# Side-chain changes in a minibinder for an archaeal nucleotidyltransferase domain

Our target is a polymerase beta nucleotidyltransferase domain-containing protein from Euryarchaeota.

Target sequence: MAEKKDVIYRDFEFLKDDVLAVLLFGSAVDCSSSRDIDVCIVSPEGYDIREVFKRVDVVGKKYDVWLFEELPLYMKIEVIEKHVIVFCRDELELYEYFYHFRKLWKDQERRNRITREDLEQMVS

Starting minibinder sequence: MLERILRVLDKFSEFSQQTIKQVLQFIKEHFYMMSPDPEISNNEIFRFMKVSVKILIALAKEGKQNSQEFKDELAYFKRLIREFMAQ

The predicted pose of the binder on its target:
Amino acid sequence: MAEKKDVIYRDFEFLKDDVLAVLLFGSAVDCSSSRDIDVCIVSPEGYDIREVFKRVDVVGKKYDVWLFEELPLYMKIEVIEKHVIVFCRDELELYEYFYHFRKLWKDQERRNRITREDLEQMVS
Amino acid sequence: MLERILRVLDKFSEFSQQTIKQVLQFIKEHFYMMSPDPEISNNEIFRFMKVSVKILIALAKEGKQNSQEFKDELAYFKRLIREFMAQ
Repeated sequence: MAEKKDVIYRDFEFLKDDVLAVLLFGSAVDCSSSRDIDVCIVSPEGYDIREVFKRVDVVGKKYDVWLFEELPLYMKIEVIEKHVIVFCRDELELYEYFYHFRKLWKDQERRNRITREDLEQMVS
Repeated sequence: MLERILRVLDKFSEFSQQTIKQVLQFIKEHFYMMSPDPEISNNEIFRFMKVSVKILIALAKEGKQNSQEFKDELAYFKRLIREFMAQ
């Protein structure tokens, strides 16, 4: 576990001055030596993912690399709820950024639940 | 689904930048939904497909959907899909 995280850190450390954070998420966090390692790059300022593909053998290393900002909201929430930090320049900035999307998600869930409840009351 | 994706990709020359971006994002999300199957996610061709769709998205976001670089990557992406289907 610690040795694997050290390899991932070394593979992605070239990003340290350019991005807010590099995270692991999905099933790669738990147990899947036979599955892709889901790597999420968090960069509110933007980042060109092709620079990763030029520097890292993602196919050979079995990395599946994502830009957090390009994820649909449901995937952003998946990352927020379950991740391992490989590195982060400022964890307070990261959690404030995450909080914004948690709030958006809760507002969306509330609106969807209210609409469904309204429809169910109308048909009963 | 992969055959329908190939047919849509063949029509990209007729699509606007925004439509191309939307279709590529849909394909990227579809690949994410396929990934829990270890027979699919362990397939090396599938890994190249996931990289290629992300490259195409980056190019389309820059307005390069009519460039030779985009056309070459798109042709490669379609070959990967065909190889994956032939297995």

Every structure and every effect on binding here is a computational judgment, not a measurement.

## K28→Y

We begin in the binder's second helix, where K28 rests against target W66 and forms a salt bridge with target E70. Compared with the starting sequence, our first working design, K28→Y is predicted to reduce affinity.

The tyrosine still meets W66 and adds target L71, but it has no charge to offer E70. The extra packing apparently doesn't repay the lost salt bridge, so we keep lysine.

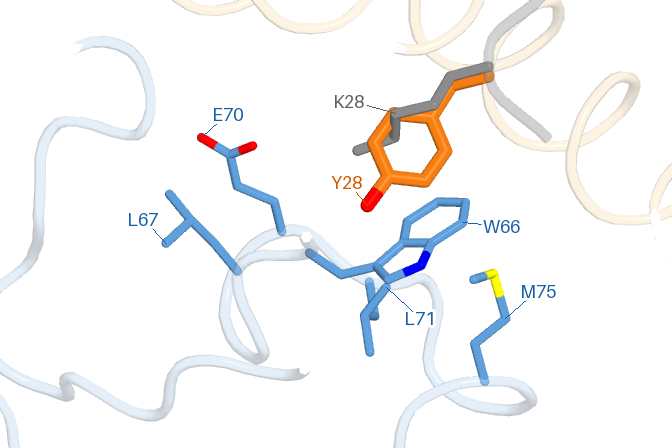
K28→Y is shown near target W66, E70 and L71, with the old side chain gray, the new one orange and target residues blue. The close-ups each come from a single predicted structure, whose polar contacts are dashed; the text goes by what most predictions agree on, which may be fewer bonds.

## E69→D

Binder E69, in helix 5, only grazes target R50. Suppose we shorten it by one carbon and keep the charge. The E69→D mutant's predicted affinity sinks far below that of the working design.

No reliable bound arrangement emerges. Glutamate's reach or its greater tendency to form a helix may matter, but so faint a contact doesn't explain so large a loss.

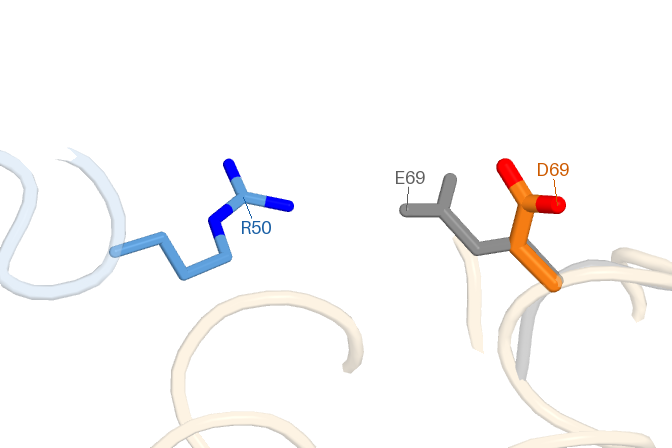
E69→D is laid onto the earlier design's pose beside target R50.

## R47→K/K50→N

Now to helix 4. Binder R47 lies against target D36, V59 and K62, pairing with D36, while binder K50 bridges target D36 and D64. Following R47→K/K50→N, the target is expected to be bound far more weakly than by the working design.

The mutant can't be placed with confidence. Lysine keeps one charge and asparagine removes the other, which plausibly leaves the target's acidic pair underserved, though we can't divide the blame.

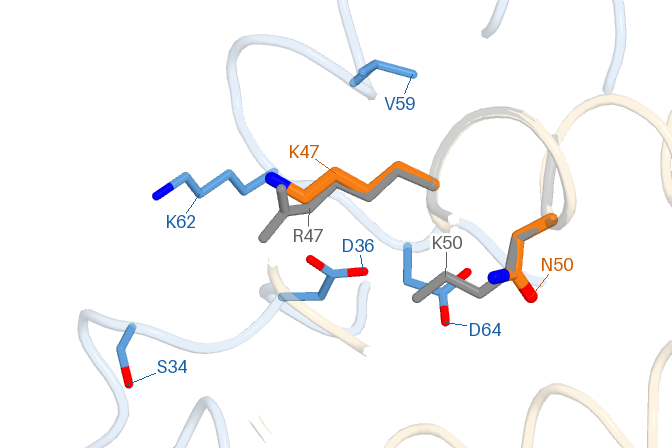
R47→K/K50→N is overlaid on the earlier pose, near target D36, V59, K62 and D64.

## A58→D

Further along helix 4, the binder's small A58 sits against target R50. A58→D, compared with the working design, is predicted to reduce affinity sharply.

An acid beside an arginine sounds attractive, yet we get no dependable pose. Perhaps this spot is too tight for a carboxylate that must shed its water, and aspartate is also a poor helix former.

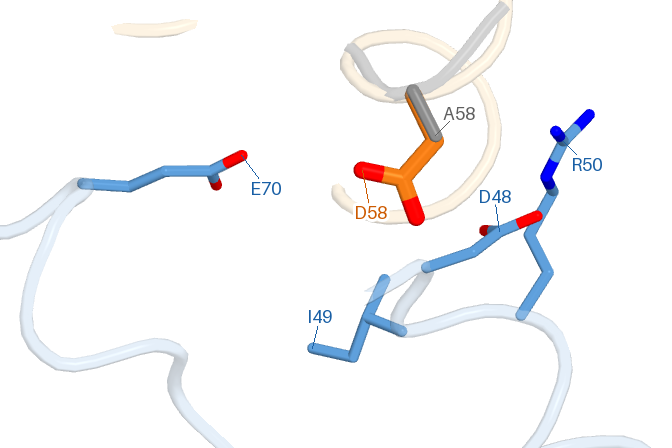
A58→D is placed on the earlier pose among target D48, I49, R50 and E70.

## E29→W/M33→Q

Back in helix 2, binder E29 leans on target P72, and binder M33 just brushes target Y74. The E29→W/M33→Q mutant's modelled affinity falls far below the working design's.

The binding geometry is uncertain. Tryptophan may be too bulky here, or glutamine may remove useful nonpolar packing, and this pair can't tell us which.

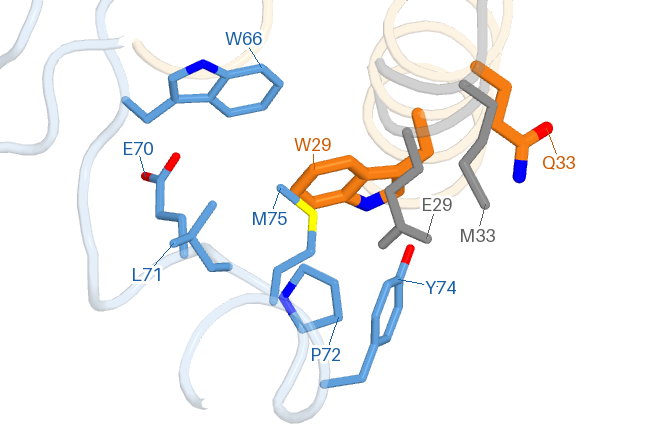
E29→W/M33→Q appears with target residues including W66, P72, Y74 and M75.

## P36→K/I57→R

Binder P36, in helix 2, has no steady partner on the target, and I57, in helix 4, scarcely reaches target E70. Following P36→K/I57→R, we expect the target to be bound far better than by the working design.

R57 now makes a salt bridge with E70, K36 lightly touches target R35, and binder Q25 gains a hydrogen bond to the E70 backbone. The new charge pair could help, as could relieving a helix of proline. Neither change is tested alone, and both go into the working design.

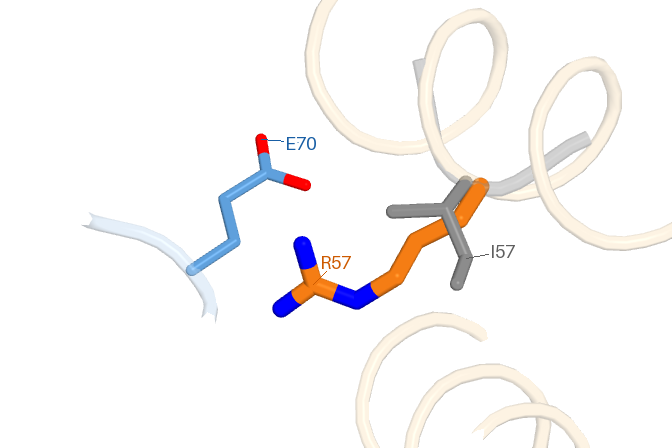
I57→R is shown beside target E70.

## K54→G

Binder K54, in helix 4, lies against target F53 and W66, pairs with target D64 and hydrogen-bonds to the backbone of target V65. Compared with the working design, K54→G is predicted to weaken binding greatly.

No convincing complex remains. Lysine offers a greasy stem to the rings and a charged tip to the polar groups, so glycine probably costs us both, and may loosen the helix too.

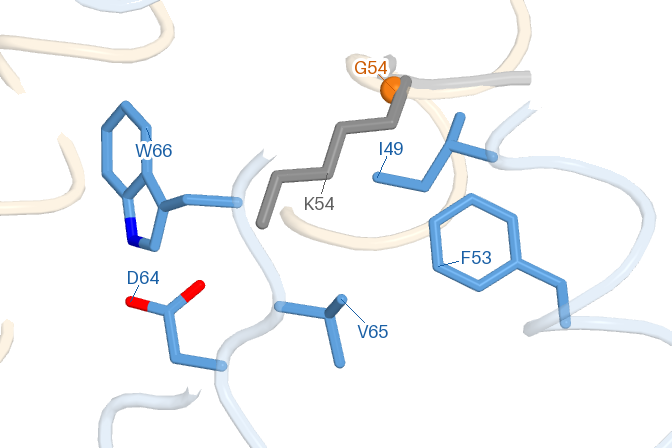
K54→G is shown among target I49, F53, D64, V65 and W66.

## E29→V

Let's return to binder E29, still against target P72, and change it alone. The E29→V mutant's computed affinity stays about level with the working design's.

Valine touches the same proline, which suggests that this contact doesn't require a charge. With no clear gain, glutamate stays.

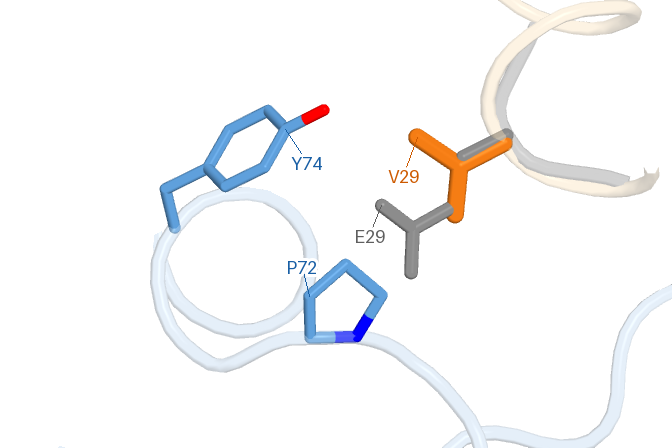
E29→V appears next to target P72 and Y74.

## K36→D/S41→Y

Binder K36 skims target R35, while binder S41, in helix 3, makes glancing contact with target R35 and D36. Following K36→D/S41→Y, binding is expected to be much worse than with the working design.

Locally, things look fine: the new aspartate pairs with R35, and the tyrosine lies against R35 and hydrogen-bonds to target S34. Elsewhere, though, binder Q25 and K28 lose their bonds to target E70, and binder N42 loses its hydrogen bond to the S34 backbone. The new contacts may shift the binder away from more valuable ones, and we keep neither change.

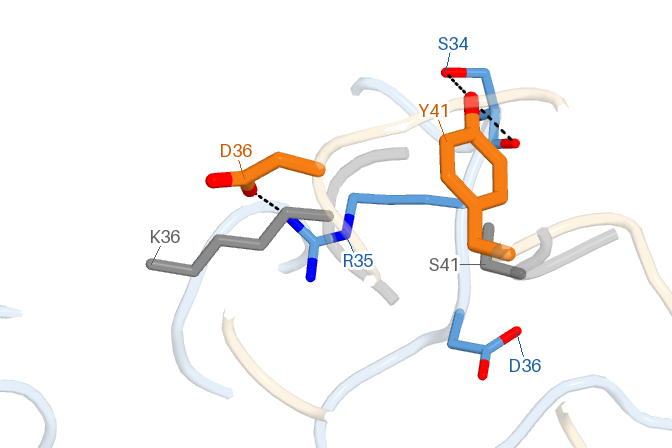
K36→D/S41→Y is shown with target S34, R35 and D36.

## S35→E/F48→I

Binder S35, in helix 2, has a backbone hydrogen bond with target R35, and binder F48, in helix 4, covers target V59. Against the working design, S35→E/F48→I is predicted to cut affinity steeply.

Isoleucine still meets V59, but the glutamate ends up near target D38 and D64, and the hydrogen bond is gone. Repulsion among the acids is a likely cause, although the smaller side chain at 48 may contribute.

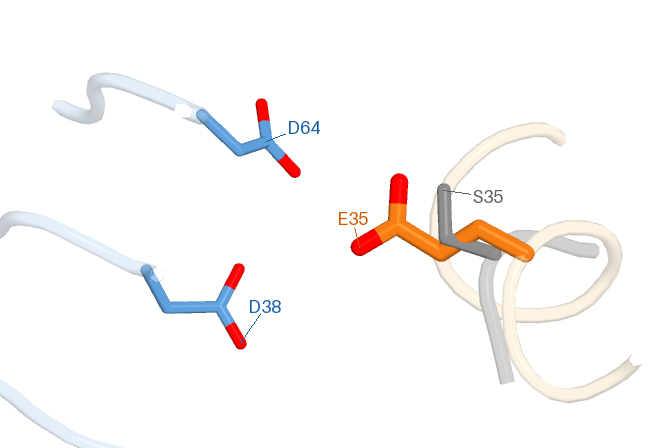
S35→E is shown near target D38 and D64.

## E69→F

Binder E69 still has only a marginal contact with target R50. What about an aromatic ring there? The E69→F mutant's predicted affinity drops far beneath the working design's.

Rings can stack on arginine, but this mutant yields no trustworthy pose. Taken with the aspartate result, that hints that both length and charge count here.

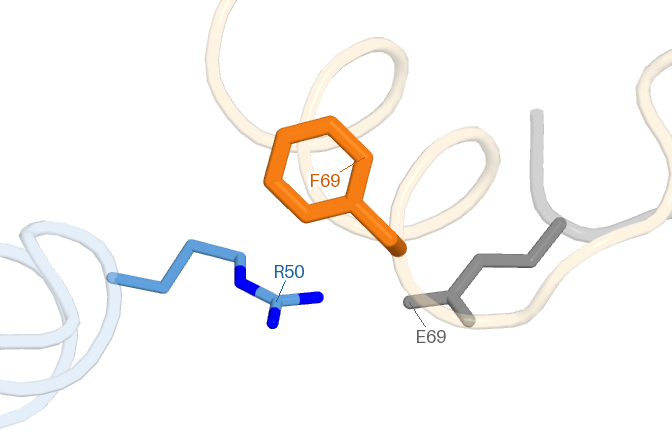
E69→F is superimposed on the earlier pose next to target R50.

## L59→I

Binder L59, in helix 4, is at the very edge of contact with target R50. Following L59→I, the target is predicted to be bound better than by the working design.

The isoleucine's own contact is just as faint. However, binder E69 now forms a salt bridge with R50, and binder K64, in a loop, is no longer close to that like charge. Moving the side chain's branch may adjust the local packing to suit the arginine. We carry I59 forward.

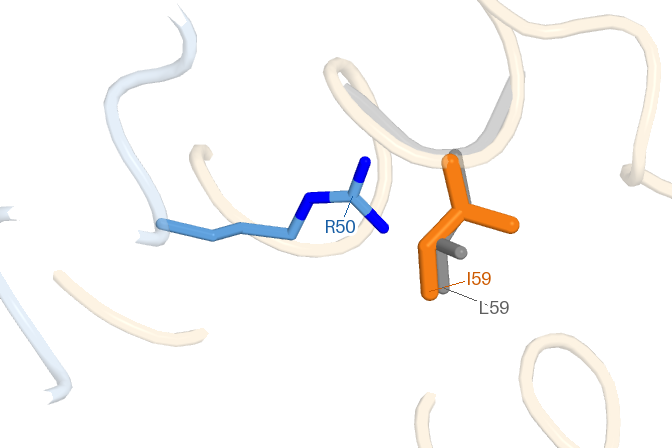
L59→I is shown beside target R50.

## K50→R

Now take the binder's own position 50, the lysine that bridges target D36 and D64. K50→R, compared with the working design, is predicted to lower affinity.

Arginine makes both salt bridges and still lies against D64, so the contacts don't explain the loss. Its broader tip may fit less comfortably between the acids. Lysine stays.

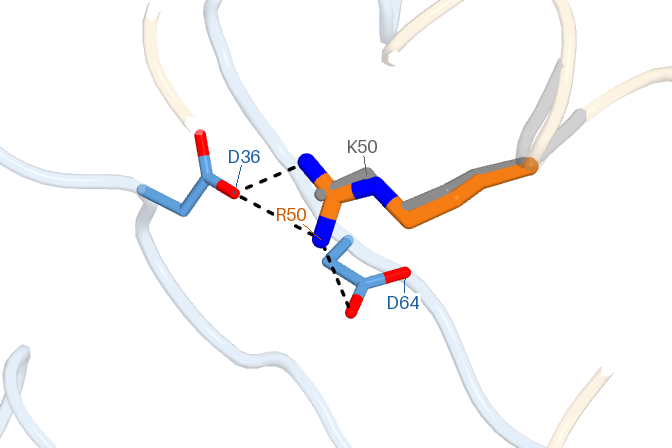
K50→R appears with target D36 and D64.

## R57→H

Binder R57 currently holds a salt bridge with target E70. The R57→H mutant's computed affinity rises above the working design's.

Histidine hardly contacts E70, so that bridge appears dispensable. Meanwhile, binder I59 settles against target R50, and binder Y32 loses contact with target F25. Since binder K28 and K61 already pair with E70, a shorter, mostly neutral residue may ease the crowding of positive charge. H57 joins the working design.

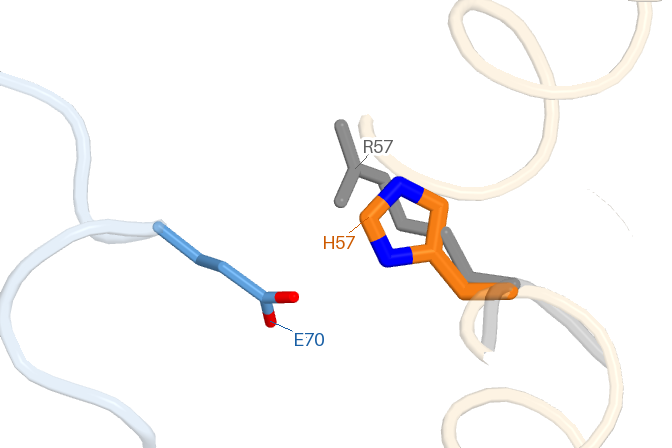
R57→H is shown next to target E70.

## E29→D

Here we shorten binder E29, the neighbor of target P72, while keeping its charge. Following E29→D, the target is expected to be held less tightly than by the working design.

Aspartate also touches P72, so the contacts offer no explanation. Given that valine is tolerated, the position may prefer more nonpolar surface against the proline. We retain glutamate.

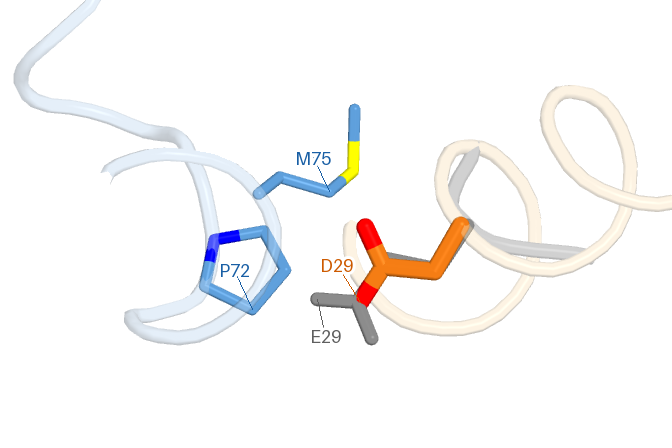
E29→D appears near target P72 and M75.

## E69→Y

In the working design, binder E69 now pairs with target R50. By comparison, E69→Y is predicted to reduce affinity severely.

We get no well-defined complex. Tyrosine's hydroxyl can't replace a negative charge, and all three replacements at this position fit the idea that R50 is best met by an acid with glutamate's reach.

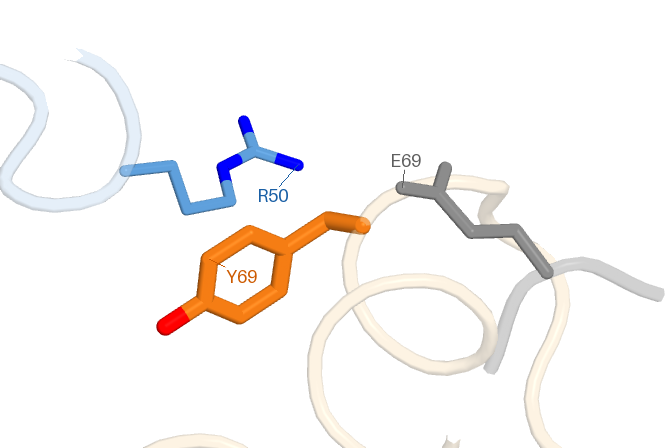
E69→Y is laid onto the earlier pose alongside target R50.

## P36→K/I57→H/L59→I

The best design overall carries these three changes, and its predicted binding is far better than that of the start.

Final sequence: MLERILRVLDKFSEFSQQTIKQVLQFIKEHFYMMSKDPEISNNEIFRFMKVSVKILHAIAKEGKQNSQEFKDELAYFKRLIREFMAQ

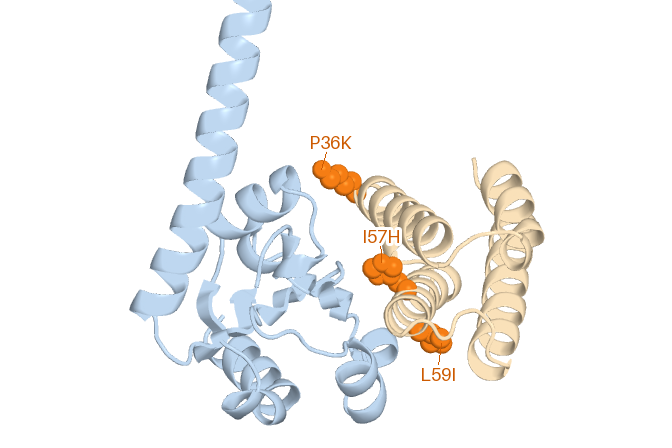
The whole final complex is shown with the target pale blue, the binder pale orange and the side chains that differ from the start as orange spheres.

So what does this target want? The predictions favor an interface built on binder helix 4, with positive side chains facing target D36 and D64. That means R47, lysine in preference to arginine at 50, and K54, whose stem also meets target F53 and W66. Nonpolar binder residues F48, V51 and I55 cover target V59 and F53, though none is tested alone.

Around target R50, the favored binder has a small alanine at 58, isoleucine at 59, and glutamates at 62 and 69. Around target E70, it has lysines at 28 and 61, a hydrogen bond from Q25, and histidine over arginine at 57. Helix 2 also supplies Y32, which meets target W66, M75 and E78, and either glutamate or valine at 29, against target P72.

The predictions argue against stripping the binder's interface lysines, putting aspartate at 29 or 58, and shortening E69 or making it aromatic. They also suggest caution with acids near target D38 and D64, and with new contacts around target S34 and R35 that come at the expense of the hold on E70.